A nanobody against a plant MYB protein

The starting design was a nanobody that sat against the helices and neighbouring loops of a putative MYB transcription factor from seed plants.

Target: MVRPPCCDRLNVKRGLWTAEEDAKMLAHVSKHGTGNWTAVPKKAGLQRCGKSCRLRWTNYLRPDLKHDSFTPKKRK

Starting nanobody: QVQLQESGGGLVQPGGSLRLSCAASGRIDGVDFYSWFRQAPGKEREFVAVALWDSDRAFYADSVQGRFTVSRDDAKNTVYLQMNSLKPEDTAVYYCAITKRISRDRLISYWGQGTQVTVSA

Structure prediction before any mutation:
């Protein structure tokens, strides 16, 4: 399936997430949880689409993430 | 590699104040932000506050807005959480974290071991 076009290029910032955007995400998720990603950009004050917000949270920001992916004990 | 140690927790009555300290050992370079989380028994770790490293911008959970303030002292390699007007629901182990960018999209967070704050009559 082709990726749905959730990110309107006119109203949506592209590229690397900044520290400020990450901080806004942390604050937003603490208040509202992870249940309604389409509302996140407006409520968090972000110029990102809801899918981008979900991916940023899920893959990089969750406080329970383990960032150790290059240890010698990892199987090849 | 950064090691963090929180201190300043304790037992306090409702309405009281505490200042938590989080001292870093090792070099603090390339930091994007620092944060405070807390965890009460049987609950998930909960966001408290985050502050940008390169500005005065900080963001707080609604439950602590107006009562808690973050700050840091670069000369001491220490970040702080000032907690005022404490309530029993603030009872938790408090953790500090420093988050660095390690590549274009990737972050790494260093966490302290936690300090207990207990608010009870």

All structures and outcomes here came from computation, with nothing measured by experiment. Numbering runs sequentially along each chain, not by an antibody scheme, and every change was to the nanobody.

CDR1, CDR2 and framework Phe47 covered the target's helix from Ala19 to Ser30, flanked by salt bridges to its Glu20 and Lys31. CDR3 reached the target's Leu16, Trp17 and Arg56, while framework Phe37 and Trp111 rested on its Pro63.

1. Phe33Ile + Asp105Trp. Phe33 had rested on the target's Asp22 and Leu26, and the backbone of Asp105 had hydrogen-bonded to its Arg56. With these changes in the running best, predicted binding weakened sharply. No reliable pose emerged, and either change could have been responsible.

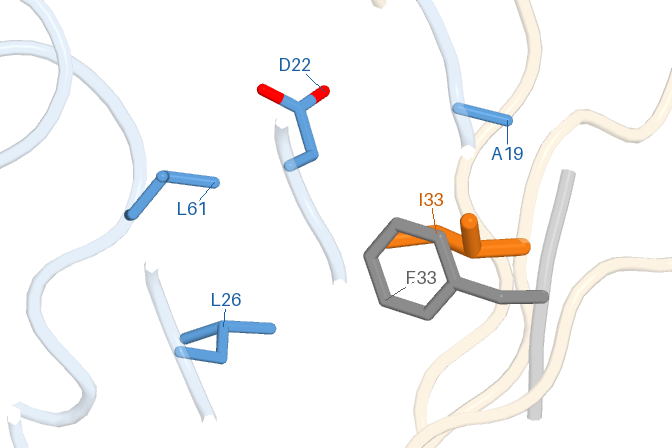
Phe33Ile near the target's Asp22 and Leu26, with the old side chain gray, the new one orange and target residues blue. Dashes in these pictures mark polar contacts in a single prediction; the text follows the consensus of the predictions, so the two can differ.

2. Val50Ile + Arg57Tyr + Asp105Glu. Val50 had lain against the target's Ala23 and Leu26, Arg57 had formed the salt bridge to its Glu20, and Asp105 had bonded to its Arg56. Predicted binding was much weaker, and the pose was uncertain. Losing the charge pair may have contributed.

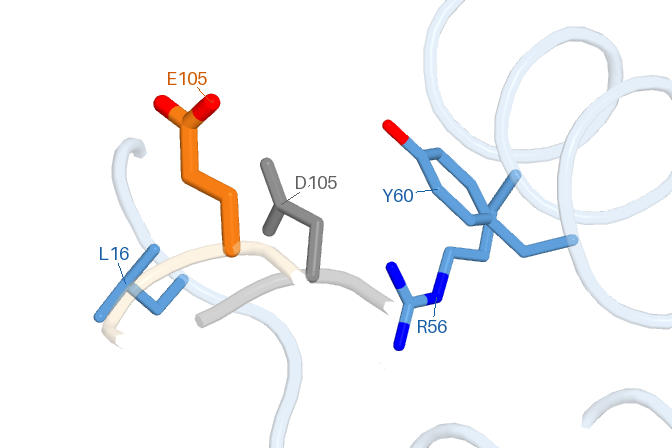
Asp105Glu near the target's Leu16, Arg56 and Tyr60.

3. Arg57Tyr + Ile108Ser. Arg57 had paired with the target's Glu20, and Ile108 had grazed its His67. The mutant underperformed the running best in the prediction and found no dependable pose. Tyrosine could not supply arginine's positive charge, a plausible cost.

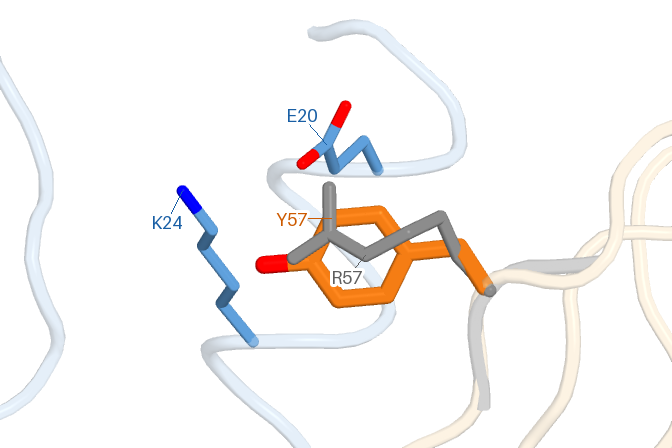
Arg57Tyr, overlaid on the earlier pose, near the target's Glu20 and Lys24.

4. Asp32Leu + Arg101Tyr + Arg106Thr. Asp32 had touched the target's Ala19, Arg101 had hydrogen-bonded to its Trp17 backbone, and Arg106 had brushed its Tyr60. Modelled binding fell steeply. Without a trustworthy pose, the contacts could not say why.

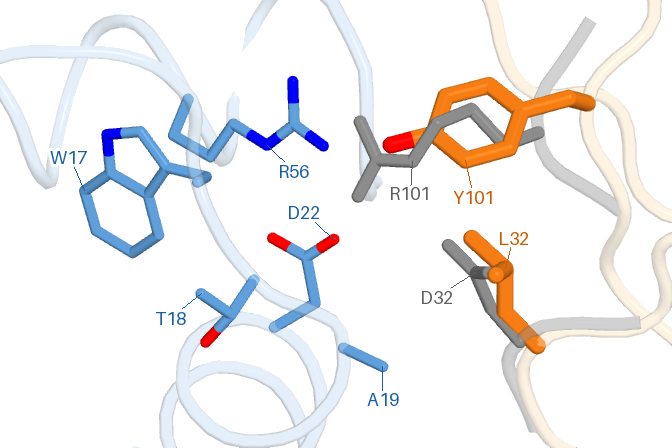
Arg101Tyr and Asp32Leu, overlaid on the earlier pose, near the target's Trp17, Ala19 and Asp22.

5. Asp105Glu + Arg106Tyr + Leu107Phe. Asp105 had bonded to the target's Arg56, Arg106 had brushed its Tyr60, and Leu107 had skimmed its Asp22, Arg56, Tyr60 and Leu61. Binding was predicted to be weaker, with the placement unresolved. The new side chains may have crowded this stretch of CDR3.

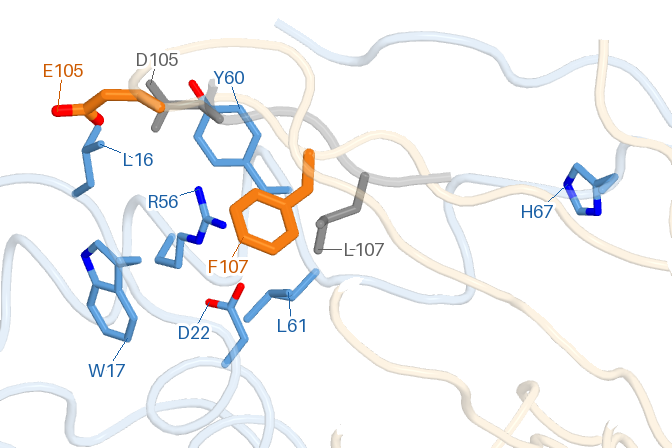
Leu107Phe and Asp105Glu near the target's Arg56, Tyr60 and Leu61.

6. Arg57Tyr. Arg57 had bridged to the target's Glu20 while lying near its like-charged Lys24. This mutant fell short of the running best in computed binding. The nanobody adopted a different pose, with Tyr57 on the target's Pro72, suggesting that the salt bridge had helped fix the original orientation.

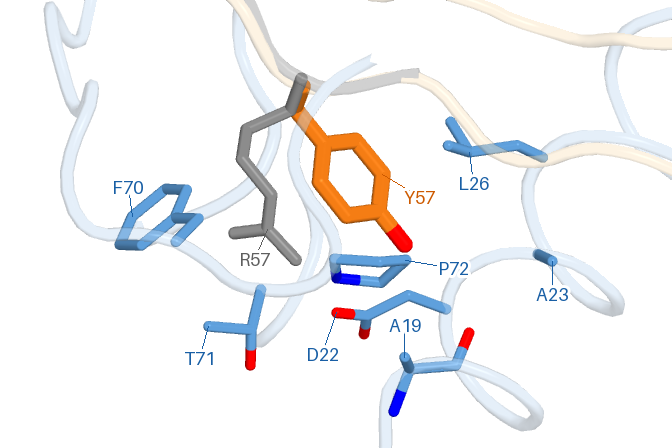
Arg57Tyr near the target's Phe70, Thr71 and Pro72, with the earlier binder overlaid on the mutant's pose.

7. Phe33Tyr + Arg101His + Arg104Lys. Phe33 had contacted the target's Asp22 and Leu26, Arg101 its Trp17 backbone, and Arg104 its Leu16. Predicted binding was essentially unchanged, so the running best stayed. Tyr33 added the target's Ala19, His101 held no lasting contact, and Lys104 only grazed Leu16. Gains and losses may have cancelled.

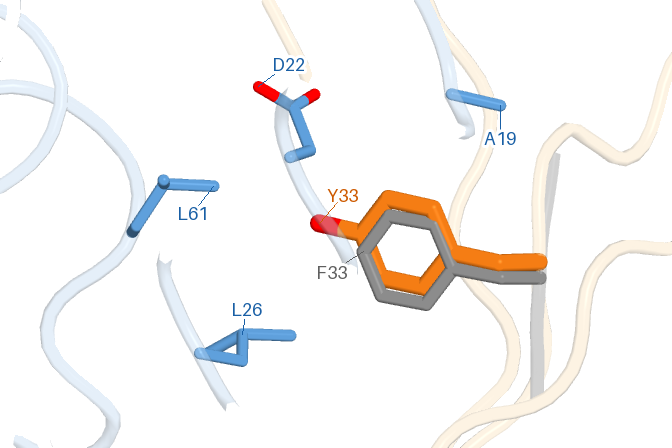
Phe33Tyr near the target's Ala19, Asp22 and Leu26.

8. Leu52Ala. Leu52 had covered the target's Ala19 and Glu20. Binding afterwards was predicted to be far weaker, and no convincing pose remained. A methyl group was probably too short to cover this end of the helix.

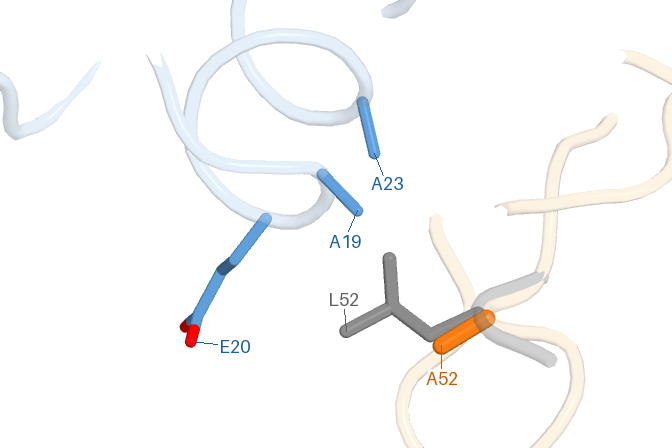
Leu52Ala, overlaid on the earlier pose, near the target's Ala19, Glu20 and Ala23.

9. Phe33Val. Phe33 had leaned on the target's Asp22 and Leu26. The mutant trailed the running best badly in the prediction, without a settled pose. Valine, like isoleucine, branches right beside the backbone, and that shape may have reached the helix poorly.

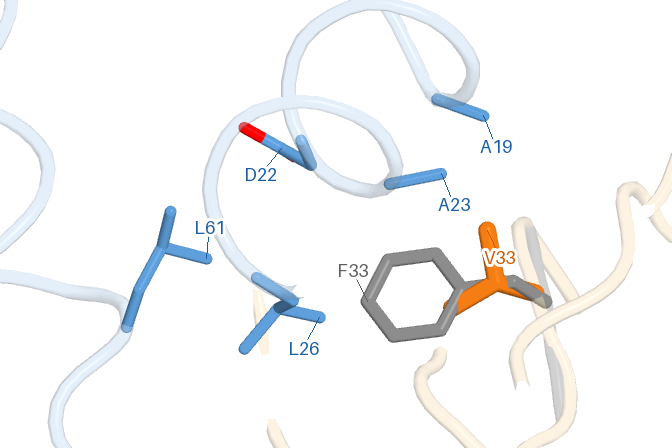
Phe33Val near the target's Ala19, Asp22 and Leu26.

10. Leu107Val + Ser109Tyr. Leu107 had skimmed the target's Asp22, Arg56, Tyr60 and Leu61, while Ser109 had made no stable contact. Predicted binding improved, and this became the running best. Val107 kept the same light contacts, while Tyr109 hydrogen-bonded to the target's Leu61 backbone and lay against its Pro63. Aromatic rings stack well on proline, making tyrosine the likelier contributor, though it was not tested separately.

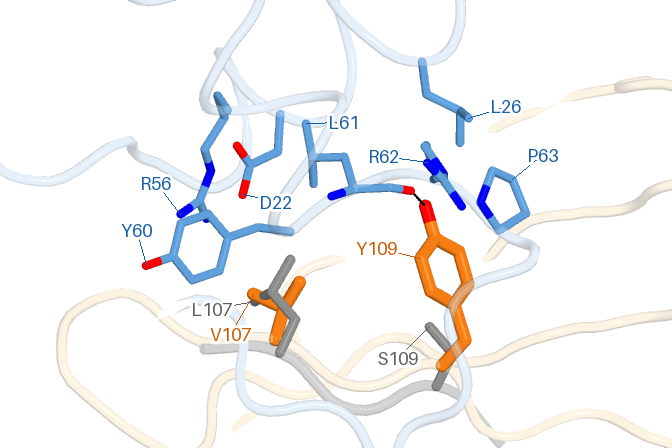
Ser109Tyr and Leu107Val near the target's Tyr60, Leu61 and Pro63.

11. Phe33Leu + Arg104Gly + Ile108Arg. In the running best, Phe33 had touched the target's Asp22, Arg104 its Leu16, and Ile108 its His67. Computed binding was stronger, and all three changes were kept. Leu33 spread across the target's Ala19, Asp22 and Ala23, Gly104 grazed its Leu16, and Arg108 met its Phe70. The nanobody's Arg101 lost a salt bridge to Asp22, but its Asp105 gained one to Arg56, along with packing on Leu16 and a hydrogen bond to the Trp17 backbone. Glycine's flexibility may have let the loop settle, although no change could be credited alone.

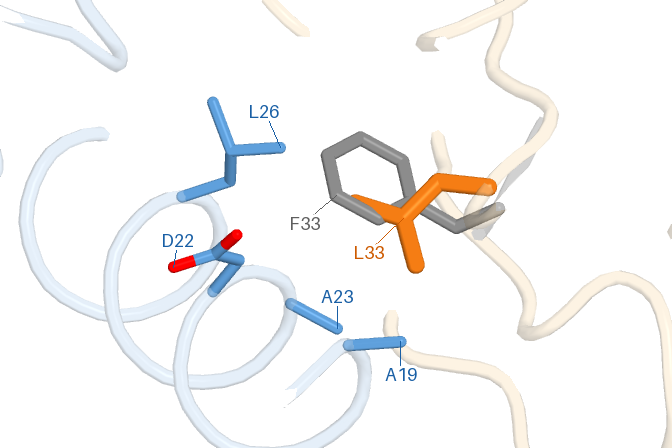
Phe33Leu near the target's Ala19, Asp22 and Ala23.

12. Tyr109His. Tyr109 had bonded to the target's Leu61 backbone and packed against Leu61 and Pro63. The mutant roughly matched the running best in the prediction and was not adopted. His109 kept both Leu61 interactions and traded Pro63 for a hydrogen bond to the target's Tyr60 backbone. Another polar ring apparently served about as well.

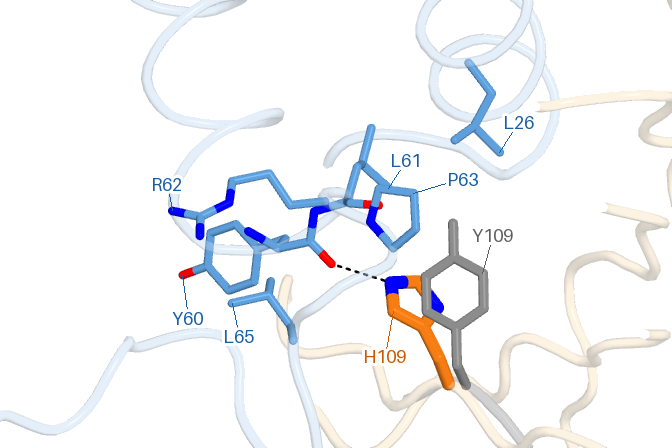
Tyr109His near the target's Tyr60, Leu61 and Pro63.

13. Thr99Leu. Thr99 had made no persistent contact with the target. When leucine was introduced, predicted binding improved, giving a new running best. Leu99 only brushed the target's Asp22 and Leu61. It may have filled a gap or steadied CDR3, but such faint contacts did not explain the gain.

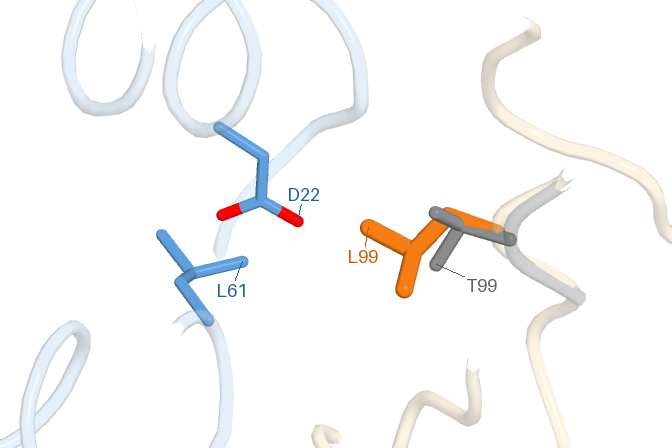
Thr99Leu near the target's Asp22 and Leu61.

14. Leu52Tyr + Phe59Trp + Val107Tyr. Leu52 had covered the target's Ala19 and Glu20, Phe59 its Ala23, Lys24 and Ala27, and Val107 its Tyr60. Expected binding was much weaker, with no credible pose. Three larger side chains may have overfilled closely packed sites.

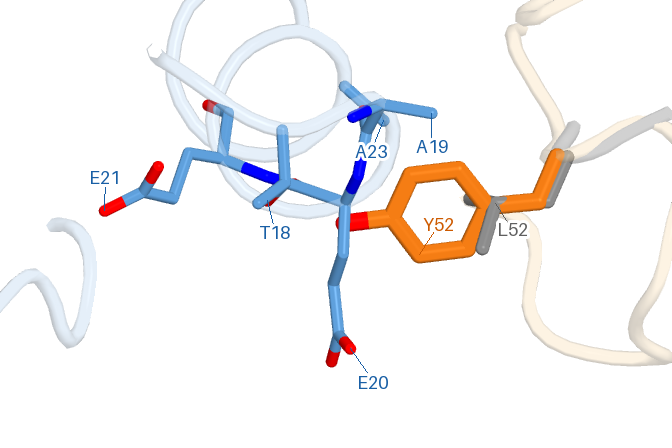
Leu52Tyr, overlaid on the earlier pose, near the target's Ala19, Glu20 and Ala23.

15. Val50Pro + Asp105Gln. Val50 had sat on the target's Ala23 and Leu26, while Asp105 had engaged its Leu16, Trp17 and Arg56. The mutant fell far behind the running best in modelled binding. Pro50 shifted from Ala23 toward the target's Ser30, and Gln105 kept the hydrogen bonds but lost the Arg56 salt bridge. Either the missing charge or proline's strain on a strand could have been costly.

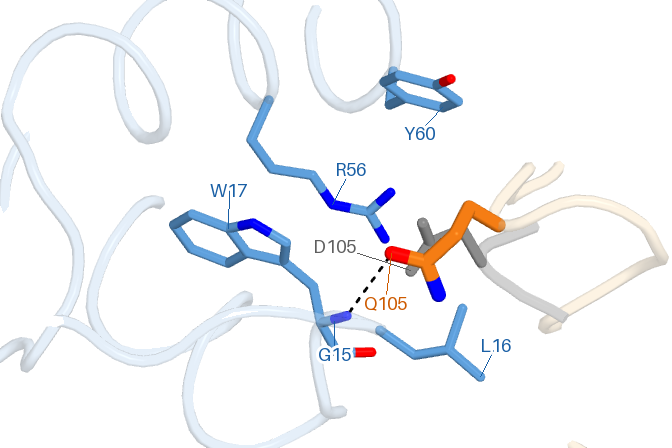
Asp105Gln near the target's Leu16, Trp17 and Arg56.

16. Arg57Lys + Tyr109Leu. Arg57 had paired with the target's Glu20, and Tyr109 had held its Leu61 and Pro63. These changes weakened predicted binding. Lys57 preserved the salt bridge, whereas Leu109 lost the hydrogen bond and merely skimmed the target's loop, which pointed to position 109 as the likelier cause.

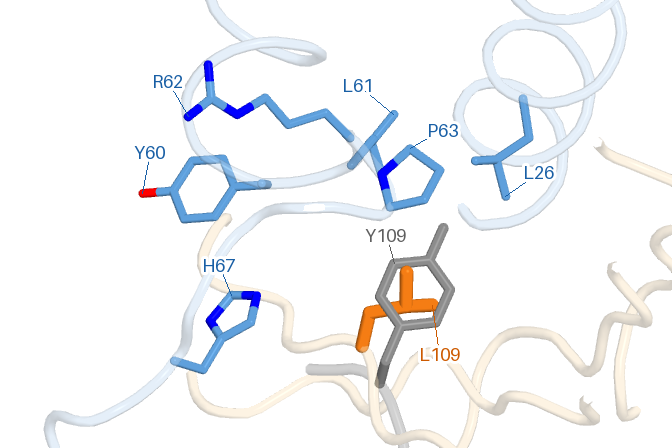
Tyr109Leu near the target's Leu61, Arg62 and Pro63.

17. Asp32Ile + Arg101Asn + Tyr109Gln. Asp32 had touched the target's Ala19 near its like-charged Asp22, Arg101 had bonded to its Trp17 backbone, and Tyr109 had held its Leu61 and Pro63. Predicted binding was far weaker. Ile32 stayed on Ala19, Asn101 made no steady contact, and Gln109 bonded to the target's backbone from Tyr60 to Arg62 without the ring's packing. Extra hydrogen bonds and relief of a charge clash apparently could not offset the losses.

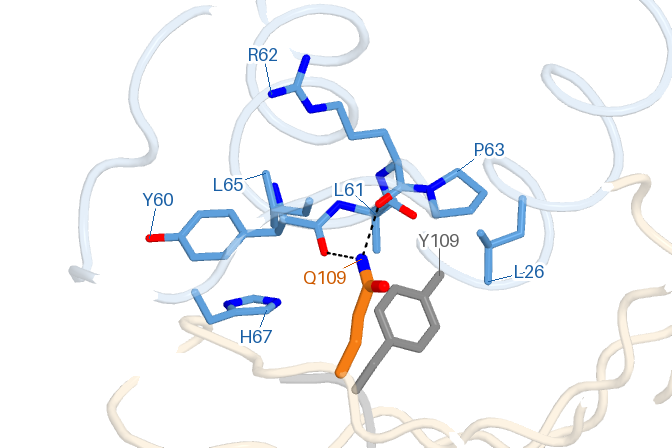
Tyr109Gln near the target's Tyr60, Leu61 and Arg62.

The best design overall was mutant 13, carrying Phe33Leu + Thr99Leu + Arg104Gly + Leu107Val + Ile108Arg + Ser109Tyr. It was predicted to bind far better than the start, with moderate confidence in its interface.

Final nanobody: QVQLQESGGGLVQPGGSLRLSCAASGRIDGVDLYSWFRQAPGKEREFVAVALWDSDRAFYADSVQGRFTVSRDDAKNTVYLQMNSLKPEDTAVYYCAILKRISGDRVRYYWGQGTQVTVSA

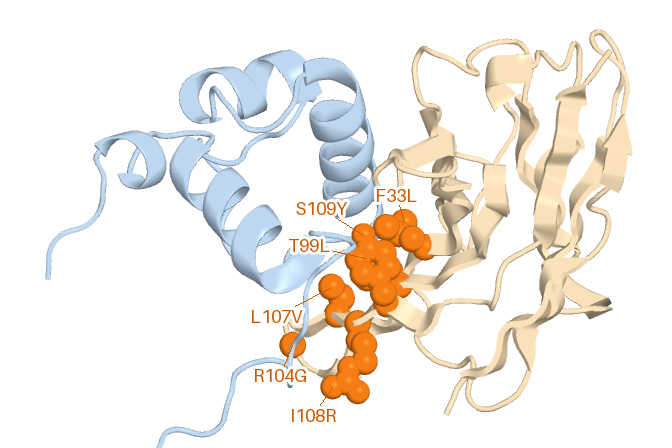
The final complex, with the target pale blue, the nanobody pale orange and the side chains that differ from the start as orange spheres.

For this target, the predictions favored hydrophobic cover of its Ala19 to Ser30 helix, supplied by the nanobody's Leu33, Phe47, Val50, Leu52 and Phe59. They favored a positive charge at nanobody position 57 facing the target's Glu20, and aspartate at 105 facing its Arg56. Around the target's Leu61 and Pro63, they favored a hydrogen-bonding ring at 109, tyrosine or histidine, with Phe37 and Trp111 also on the proline and leucine at 99.

The clearest things to avoid were valine at 33, alanine at 52 and tyrosine at 57, each predicted to weaken binding on its own. Replacing Asp105, removing the ring at 109 and enlarging several packed side chains together also accompanied predicted losses, though only in combined changes.